The target is a DUF3892 domain-containing protein from Cellulomonas.

Target sequence: MSIRITHIRLSDGIRDHEHITDVRWTSREDHGEGVSSSAAVVKWIDKEGGRAFVGSNGTEQRVTTVHPAFGTAHLRTCADGSWTDNLLALDEF

Starting minibinder: SEERQEEAERAVREMDRLSHQVARRLMREIRRLGGGDIRRHRRRLRRVFEEAMREALEEFAREMPRHRDVLRDFRRQLEEFSRRMFGR

This is the structural model for those sequences.
Amino acid sequence: MSIRITHIRLSDGIRDHEHITDVRWTSREDHGEGVSSSAAVVKWIDKEGGRAFVGSNGTEQRVTTVHPAFGTAHLRTCADGSWTDNLLALDEF
Amino acid sequence: SEERQEEAERAVREMDRLSHQVARRLMREIRRLGGGDIRRHRRRLRRVFEEAMREALEEFAREMPRHRDVLRDFRRQLEEFSRRMFGR
């Protein structure tokens, strides 16, 4: 199962990856929709092999998890071997 | 591409591994000093952290030469922690 993240919710209005609290998503297989916490998505990717993306049609960027020793586990996007900020570019909900 | 995405994921996992290696070296030194009074030994603990940080960043750069953006974020993460923990 895989999802496309379409919207983010930020704590305290701070636009950075560690302040993303929730994401709104659609299933790429059946187009169902949902909202999940960032932590739940991190766990789903790590523990259940979930796949998440931002964007569409050849510009999709895969979401990966980051587990810094000195910070909060969070989600980020990568494209062509580089970090991107495409999660932070999403609309809030 | 899938190949590039997998390389990026490997770089992220290596950054995470090395950051935990730095944390373990710092915690070992704190334990050697008899506990968690970081302020009393701030200069020494900063030196231990900075040495571990330098070694981790060098190792990452050697292993992941094509991932300079991940390296930059890794360095920023470590420098920010140093400012919060040891000042300046």

All structures and outcomes here are model predictions, and none has been tested in the lab.

## L78Y

Q: Can you tell me whether L78Y damages the interface between this binder and the target?

A: Yes, binding is predicted to suffer. In the parent, the best design so far, Leu78 sits on the binder's third helix and rests against Phe70 in a target loop. With tyrosine there, the model cannot place the binder reliably, so there are no new contacts to read. The larger ring and its polar hydroxyl may be awkward in a greasy spot that leucine fills well.

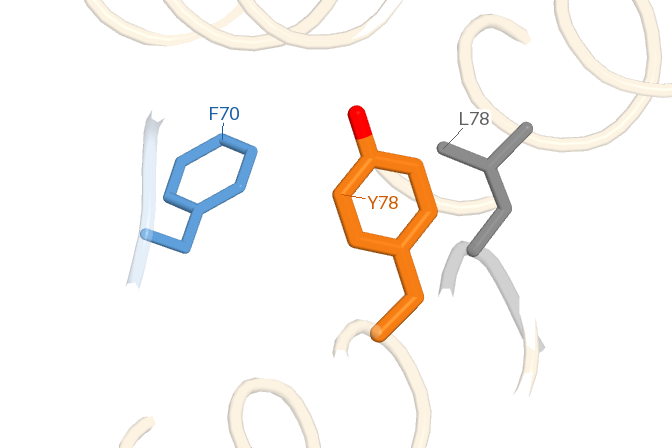
L78Y beside target Phe70, with the old side chain in gray, the new one in orange and the target in blue. Each close-up shows one of several predicted models, with close polar atoms joined by dashes; the text goes by what most predictions agree on, which may be fewer bonds.

## D73M

Q: I'm tempted to drop D73M from the panel. Would that mean missing a better binder?

A: Yes, keep it; predicted binding is far better. Asp73, on the third helix, forms a salt bridge with target Arg76 and both hydrogen-bonds to and touches target Trp83. Methionine gives up the polar bonds and lies against both side chains. Elsewhere, binder Ala8 reaches Trp83 and the backbone of binder Ser1 bonds to target Asp80, while the binder loses its Glu9 salt bridge to target Arg62 and its Asp69 contact with target Ser82.

Aspartate pays a price for shedding water, and a flexible nonpolar chain probably suits the tryptophan ring and the arginine's hydrocarbon stem better. This mutant becomes the parent.

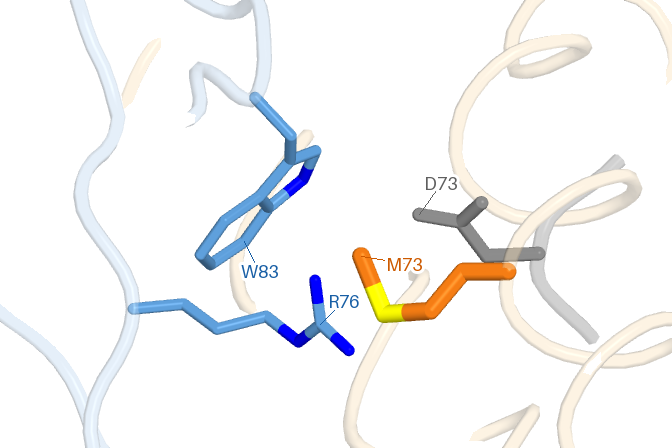
D73M with target Arg76 and Trp83.

## D69R

Q: How would you rate D69R: helps, hurts, or neutral?

A: It hurts predicted binding badly. Asp69, early in the third helix, leans on target Trp83 and hydrogen-bonds to its backbone. The arginine mutant yields no trustworthy bound structure. A short carboxylate can accept a hydrogen bond from a backbone amide, whereas a long, positive side chain is a donor, which may explain the loss.

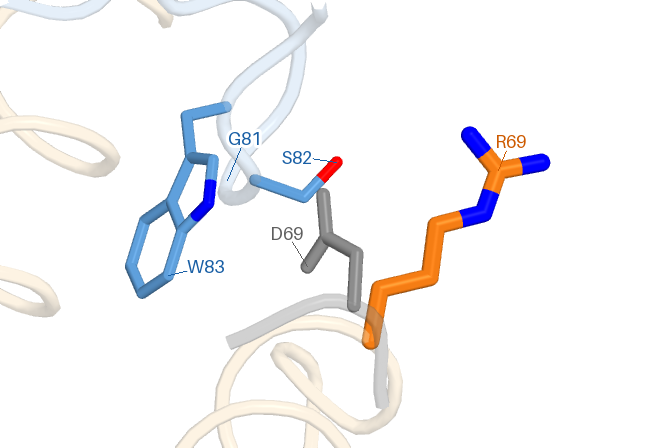
D69R near target Gly81, Ser82 and Trp83.

## A23M

Q: If the binder carried A23M, would its binding to the target get stronger?

A: No, it is expected to weaken. Ala23, on the first helix, touches target Phe70, and methionine does too. The mutant adds hydrogen bonds from binder Arg4 to the target's Asp80 backbone and from binder Glu9 to target Thr64, plus a contact between binder Ser19 and Phe70. Binder Asp16 loses touch with target Val66. These changes do not account for the decline, though a bigger side chain may crowd the space around Phe70.

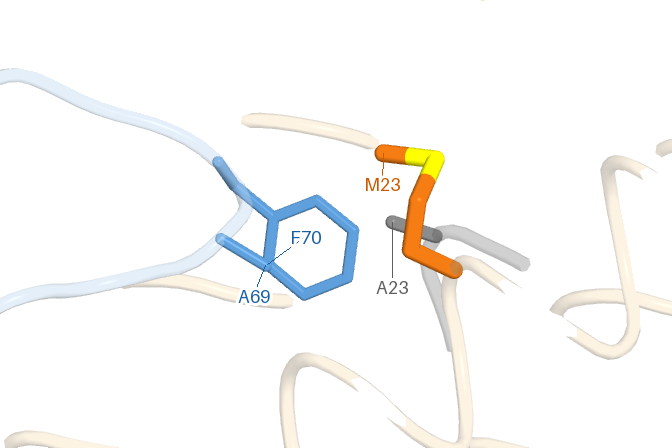
A23M beside target Ala69 and Phe70.

## Q77D

Q: Does Q77D reduce the binder's affinity for the target?

A: Yes, computed affinity falls sharply. Gln77, on the third helix, rests on target Pro68. The shorter aspartate leaves that proline and only grazes target Arg76, forming no salt bridge. Binder Gln5 also loses target Cys78, binder Ala8 loses target Trp83, and binder Arg84 loses its hydrogen bond to the target's Phe70 backbone. An unpaired charge with less reach plausibly unsettles the wider interface.

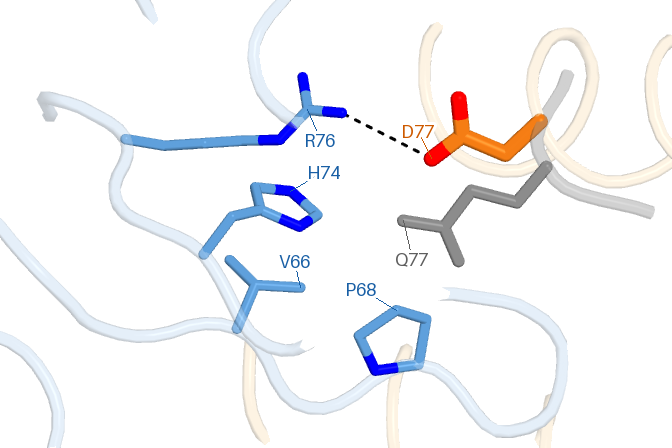
Q77D among target Val66, Pro68, His74 and Arg76.

## A8M

Q: Gain, loss or no change from A8M?

A: A large predicted loss. Ala8, on the first helix, touches target Gly81 and Trp83. Methionine keeps both and extends to target Cys78 and Ser82. Meanwhile, the bond from binder Ser1 to target Asp80 disappears, as do the contacts of binder Gln5 with Cys78 and binder Asp16 with target Val66. The flexible chain may fit too poorly to repay what it disturbs. Touching more residues does not guarantee a better fit.

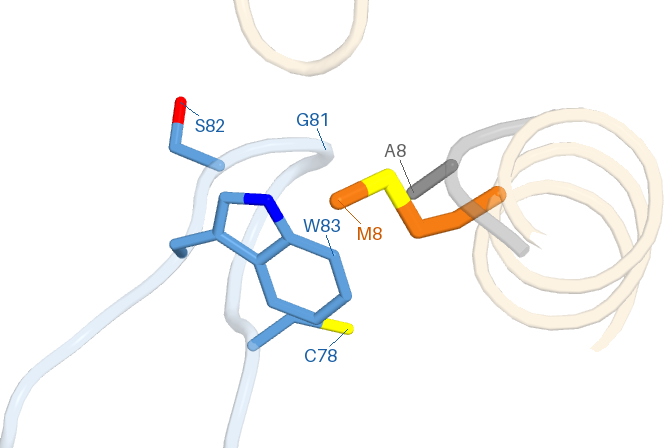
A8M with target Cys78, Gly81, Ser82 and Trp83.

## A8F

Q: Would A8F do any damage to the interface?

A: No, it is predicted to benefit binding greatly. Phenylalanine extends alanine's contacts with target Gly81 and Trp83 to Cys78 and Ser82, and binder Asp69 regains Ser82. The binder's Ser1 bond to target Asp80 is lost, along with the contacts of its Gln5 with Cys78 and its Val12 with target Val66.

Methionine reached the same target residues, so the difference probably lies in shape. A flat, rigid ring can settle against the exposed backbone at a glycine and beside a tryptophan while giving up little flexibility. The new parent carries D73M and A8F.

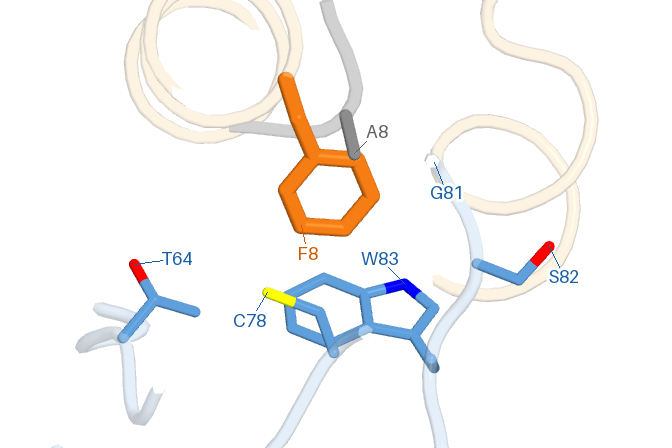
A8F among target Thr64, Cys78, Gly81, Ser82 and Trp83.

## E2K

Q: Suppose I leave E2K off the panel. Would I miss a better binder?

A: No, drop it; modelled binding declines. Glu2, at the start of the first helix, only brushes target Arg62, and lysine makes no lasting target contact. The binder's Arg76 also moves away from the target's Arg76, but easing that like-charge encounter is not enough. Reversing the charge near Arg62 may replace a weak attraction with repulsion.

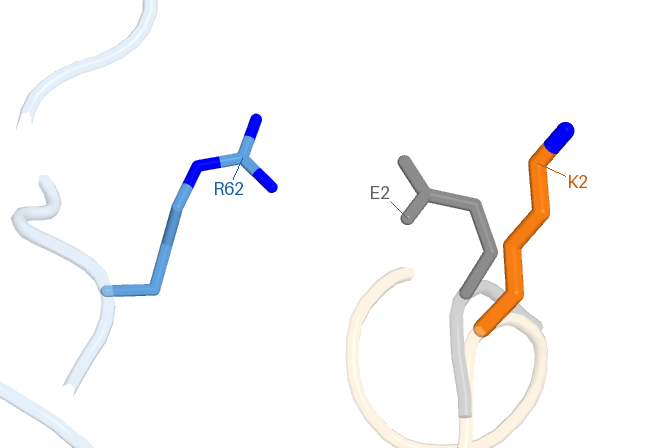
E2K near target Arg62.

## F8L

Q: Does F8L help, hurt, or come out neutral?

A: It hurts a great deal in the prediction. Leucine keeps Phe8's contacts with target Cys78 and Gly81 but loses Ser82 and Trp83. The binder's and target's Arg76 side chains separate here too, without rescuing the mutant. Leucine is hydrophobic, but it seems to lack the reach and flat face needed to cover this patch.

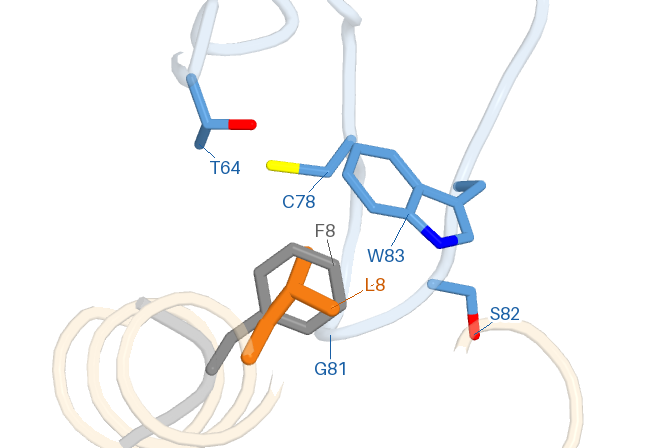
F8L among target Thr64, Cys78, Gly81, Ser82 and Trp83.

## F8W

Q: Would the binder hold the target more tightly if it carried F8W?

A: No, its predicted grip is much weaker. Like Phe8, tryptophan touches target Cys78, Gly81 and Trp83, but it trades Ser82 for Thr64. The larger ring system may have to sit differently to fit. Together with the alanine, methionine and leucine results, this suggests a site selective for both size and shape.

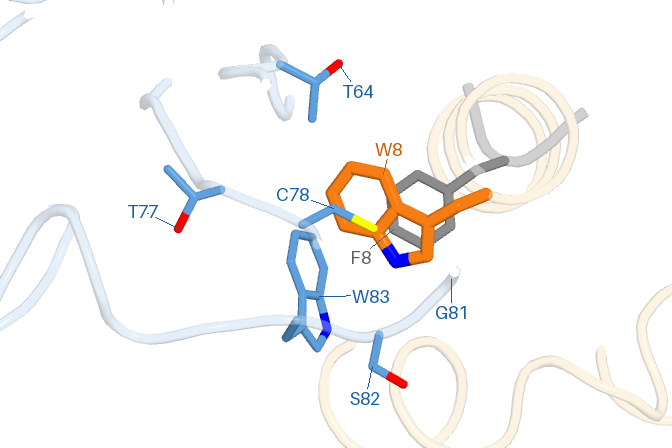
F8W among target Thr64, Cys78, Gly81, Ser82 and Trp83.

## H20T

Q: Does H20T lower affinity for the target?

A: Yes, predicted affinity decreases. His20, on the first helix, lies against target Ala69, which threonine hardly reaches. A new salt bridge between binder Glu2 and target Arg51 does not make up the difference. Threonine probably covers less of the loop, and its branching close to the backbone is also less comfortable in a helix.

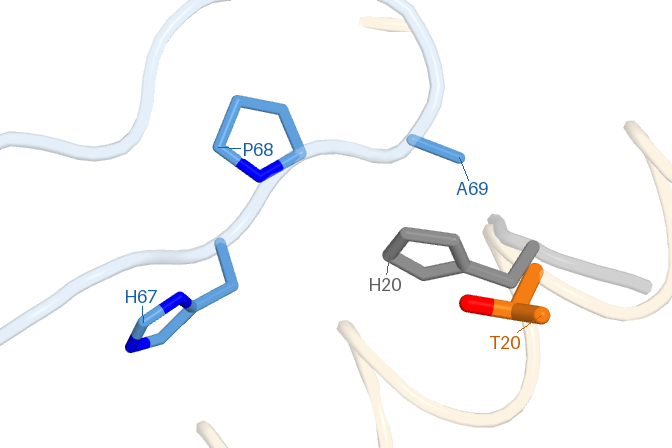
H20T beside target His67, Pro68 and Ala69.

## R13N

Q: Is R13N a gain, a loss or no change?

A: A loss, according to the model. Arg13 reaches from the first helix to hydrogen-bond with the backbone of Thr65 in a target strand. Asparagine has no consistent contact with the target. It can donate hydrogen bonds too, but is likely too short to span this gap.

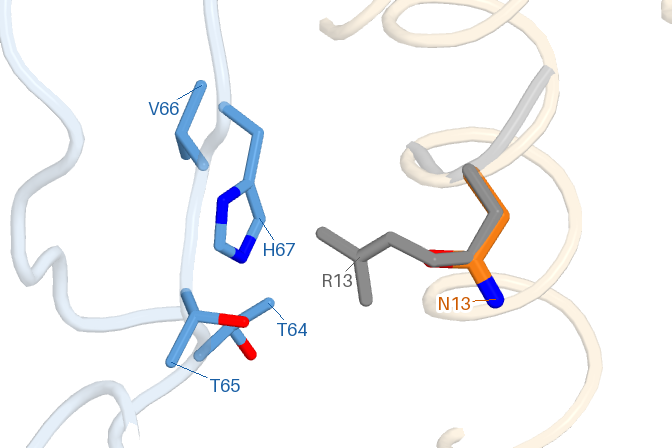
R13N facing target Thr64, Thr65, Val66 and His67.

## Q77M

Q: Could you tell me whether Q77M harms the interface?

A: Yes, predicted binding suffers. In the current parent, Gln77 only skims target Val66 and Pro68, while methionine sits firmly on Pro68. Binder Val70 gains target Trp83, binder Met73 gains Val66, and the binder's Arg76 moves away from the target's Arg76. All of this looks favorable, so the contacts leave the decline unexplained. Since aspartate also fared worse, the position may prefer a side chain that is polar but uncharged.

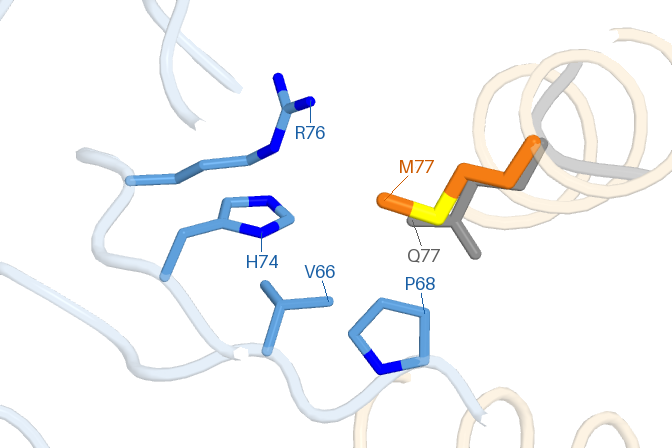
Q77M among target Val66, Pro68, His74 and Arg76.

## A23I

Q: I'm thinking of cutting A23I from the panel. Would that cost me a better binder?

A: No, let it go; binding is expected to decline. Where Ala23 touches target Phe70, isoleucine touches target Ala69 instead. Binder Val22 and Phe49 also lose Phe70, and binder Ser19 loses its hydrogen bond to the Ala69 backbone. The branched side chain appears to push the loop out of its seat. As with methionine, the likely lesson is that alanine leaves room the target needs.

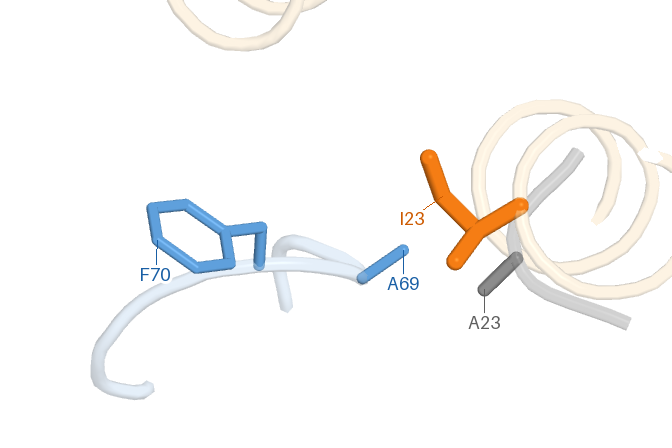
A23I beside target Ala69 and Phe70.

## D69K

Q: What is the rating for D69K: helps, hurts, or neutral?

A: It hurts, with a steep drop in computed binding. Asp69 now rests on target Ser82 and Trp83 and hydrogen-bonds to the Trp83 backbone. Lysine replaces all of that with a hydrogen bond to Ser82. Both long, positive replacements fare much worse, supporting the idea that this loop prefers a compact hydrogen-bond acceptor.

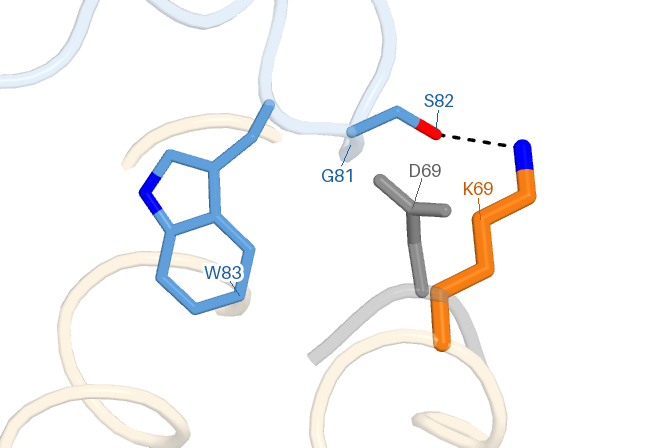
D69K near target Gly81, Ser82 and Trp83.

## F74L

Q: With F74L in place, would binding get stronger?

A: Yes, it is predicted to strengthen. Neither phenylalanine nor leucine at this third-helix position keeps a contact with the target. The only contact change is that binder Arg4 stops packing against target Asp80, though their salt bridge remains. That does not explain the gain. Leucine might let the binder's own helices fit together better, but this is a guess. F74L joins the parent.

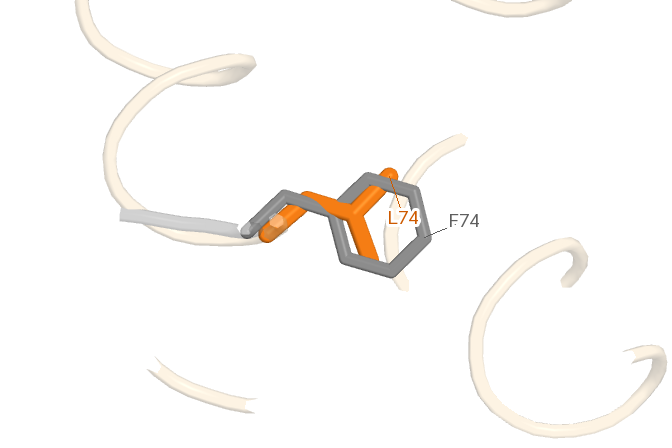
F74L, with no target residue close enough to be drawn.

## R4K

Q: Does R4K cost the binder any affinity?

A: No, predicted affinity stays about the same. Arg4, near the start of the first helix, forms a salt bridge with target Asp80. Lysine keeps the positive charge but finds no stable partner on the target. The bridge probably contributes little, as is common for charge pairs exposed to water. The parent keeps Arg4.

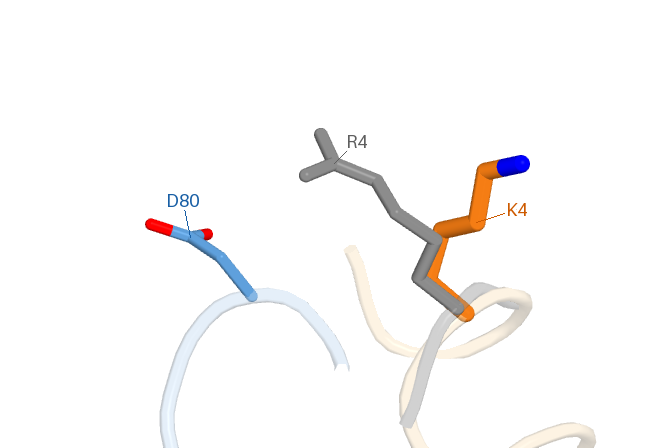
R4K near target Asp80.

## What this target wants

The best design carries D73M, A8F and F74L. Its modelled interface is confident, and it is predicted to bind far better than the starting design.

Final sequence: SEERQEEFERAVREMDRLSHQVARRLMREIRRLGGGDIRRHRRRLRRVFEEAMREALEEFAREMPRHRDVLRMLRRQLEEFSRRMFGR

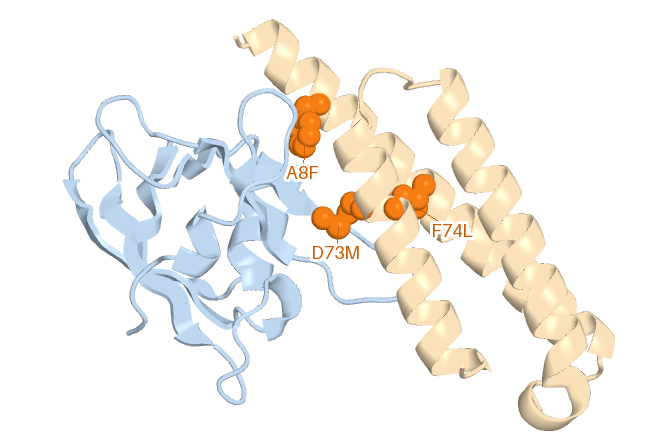
The whole final complex, with the target in pale blue, the binder in pale orange and the side chains changed from the start as orange spheres.

The predictions favor well-fitted nonpolar cover around target Trp83. That means phenylalanine at binder position 8, spanning target Cys78, Gly81, Ser82 and Trp83, and methionine at 73, against target Arg76 and Trp83. Binder Val12 adds to this patch, and Asp69 supplies a short acceptor for the Trp83 backbone.

Target Phe70 is the other hub, surrounded by binder Val22, Ala23, Phe49, Leu78 and Phe81. Here the predictions favor keeping alanine at 23 and leucine at 78. Between the hubs, binder Arg13, Asp16 and Ser19 hydrogen-bond to the target's backbone, and His20 covers target Ala69. The models prefer the reach of Arg13 and His20 to the shorter replacements tried, and also favor glutamate at 2, glutamine at 77 and leucine at 74. Position 4 accepts arginine or lysine.

The changes to avoid, by these predictions, are positive charge at binder positions 2 and 69, added bulk at 23 and 78, aspartate or methionine at 77, and side chains at 8 that depart from phenylalanine's size and shape.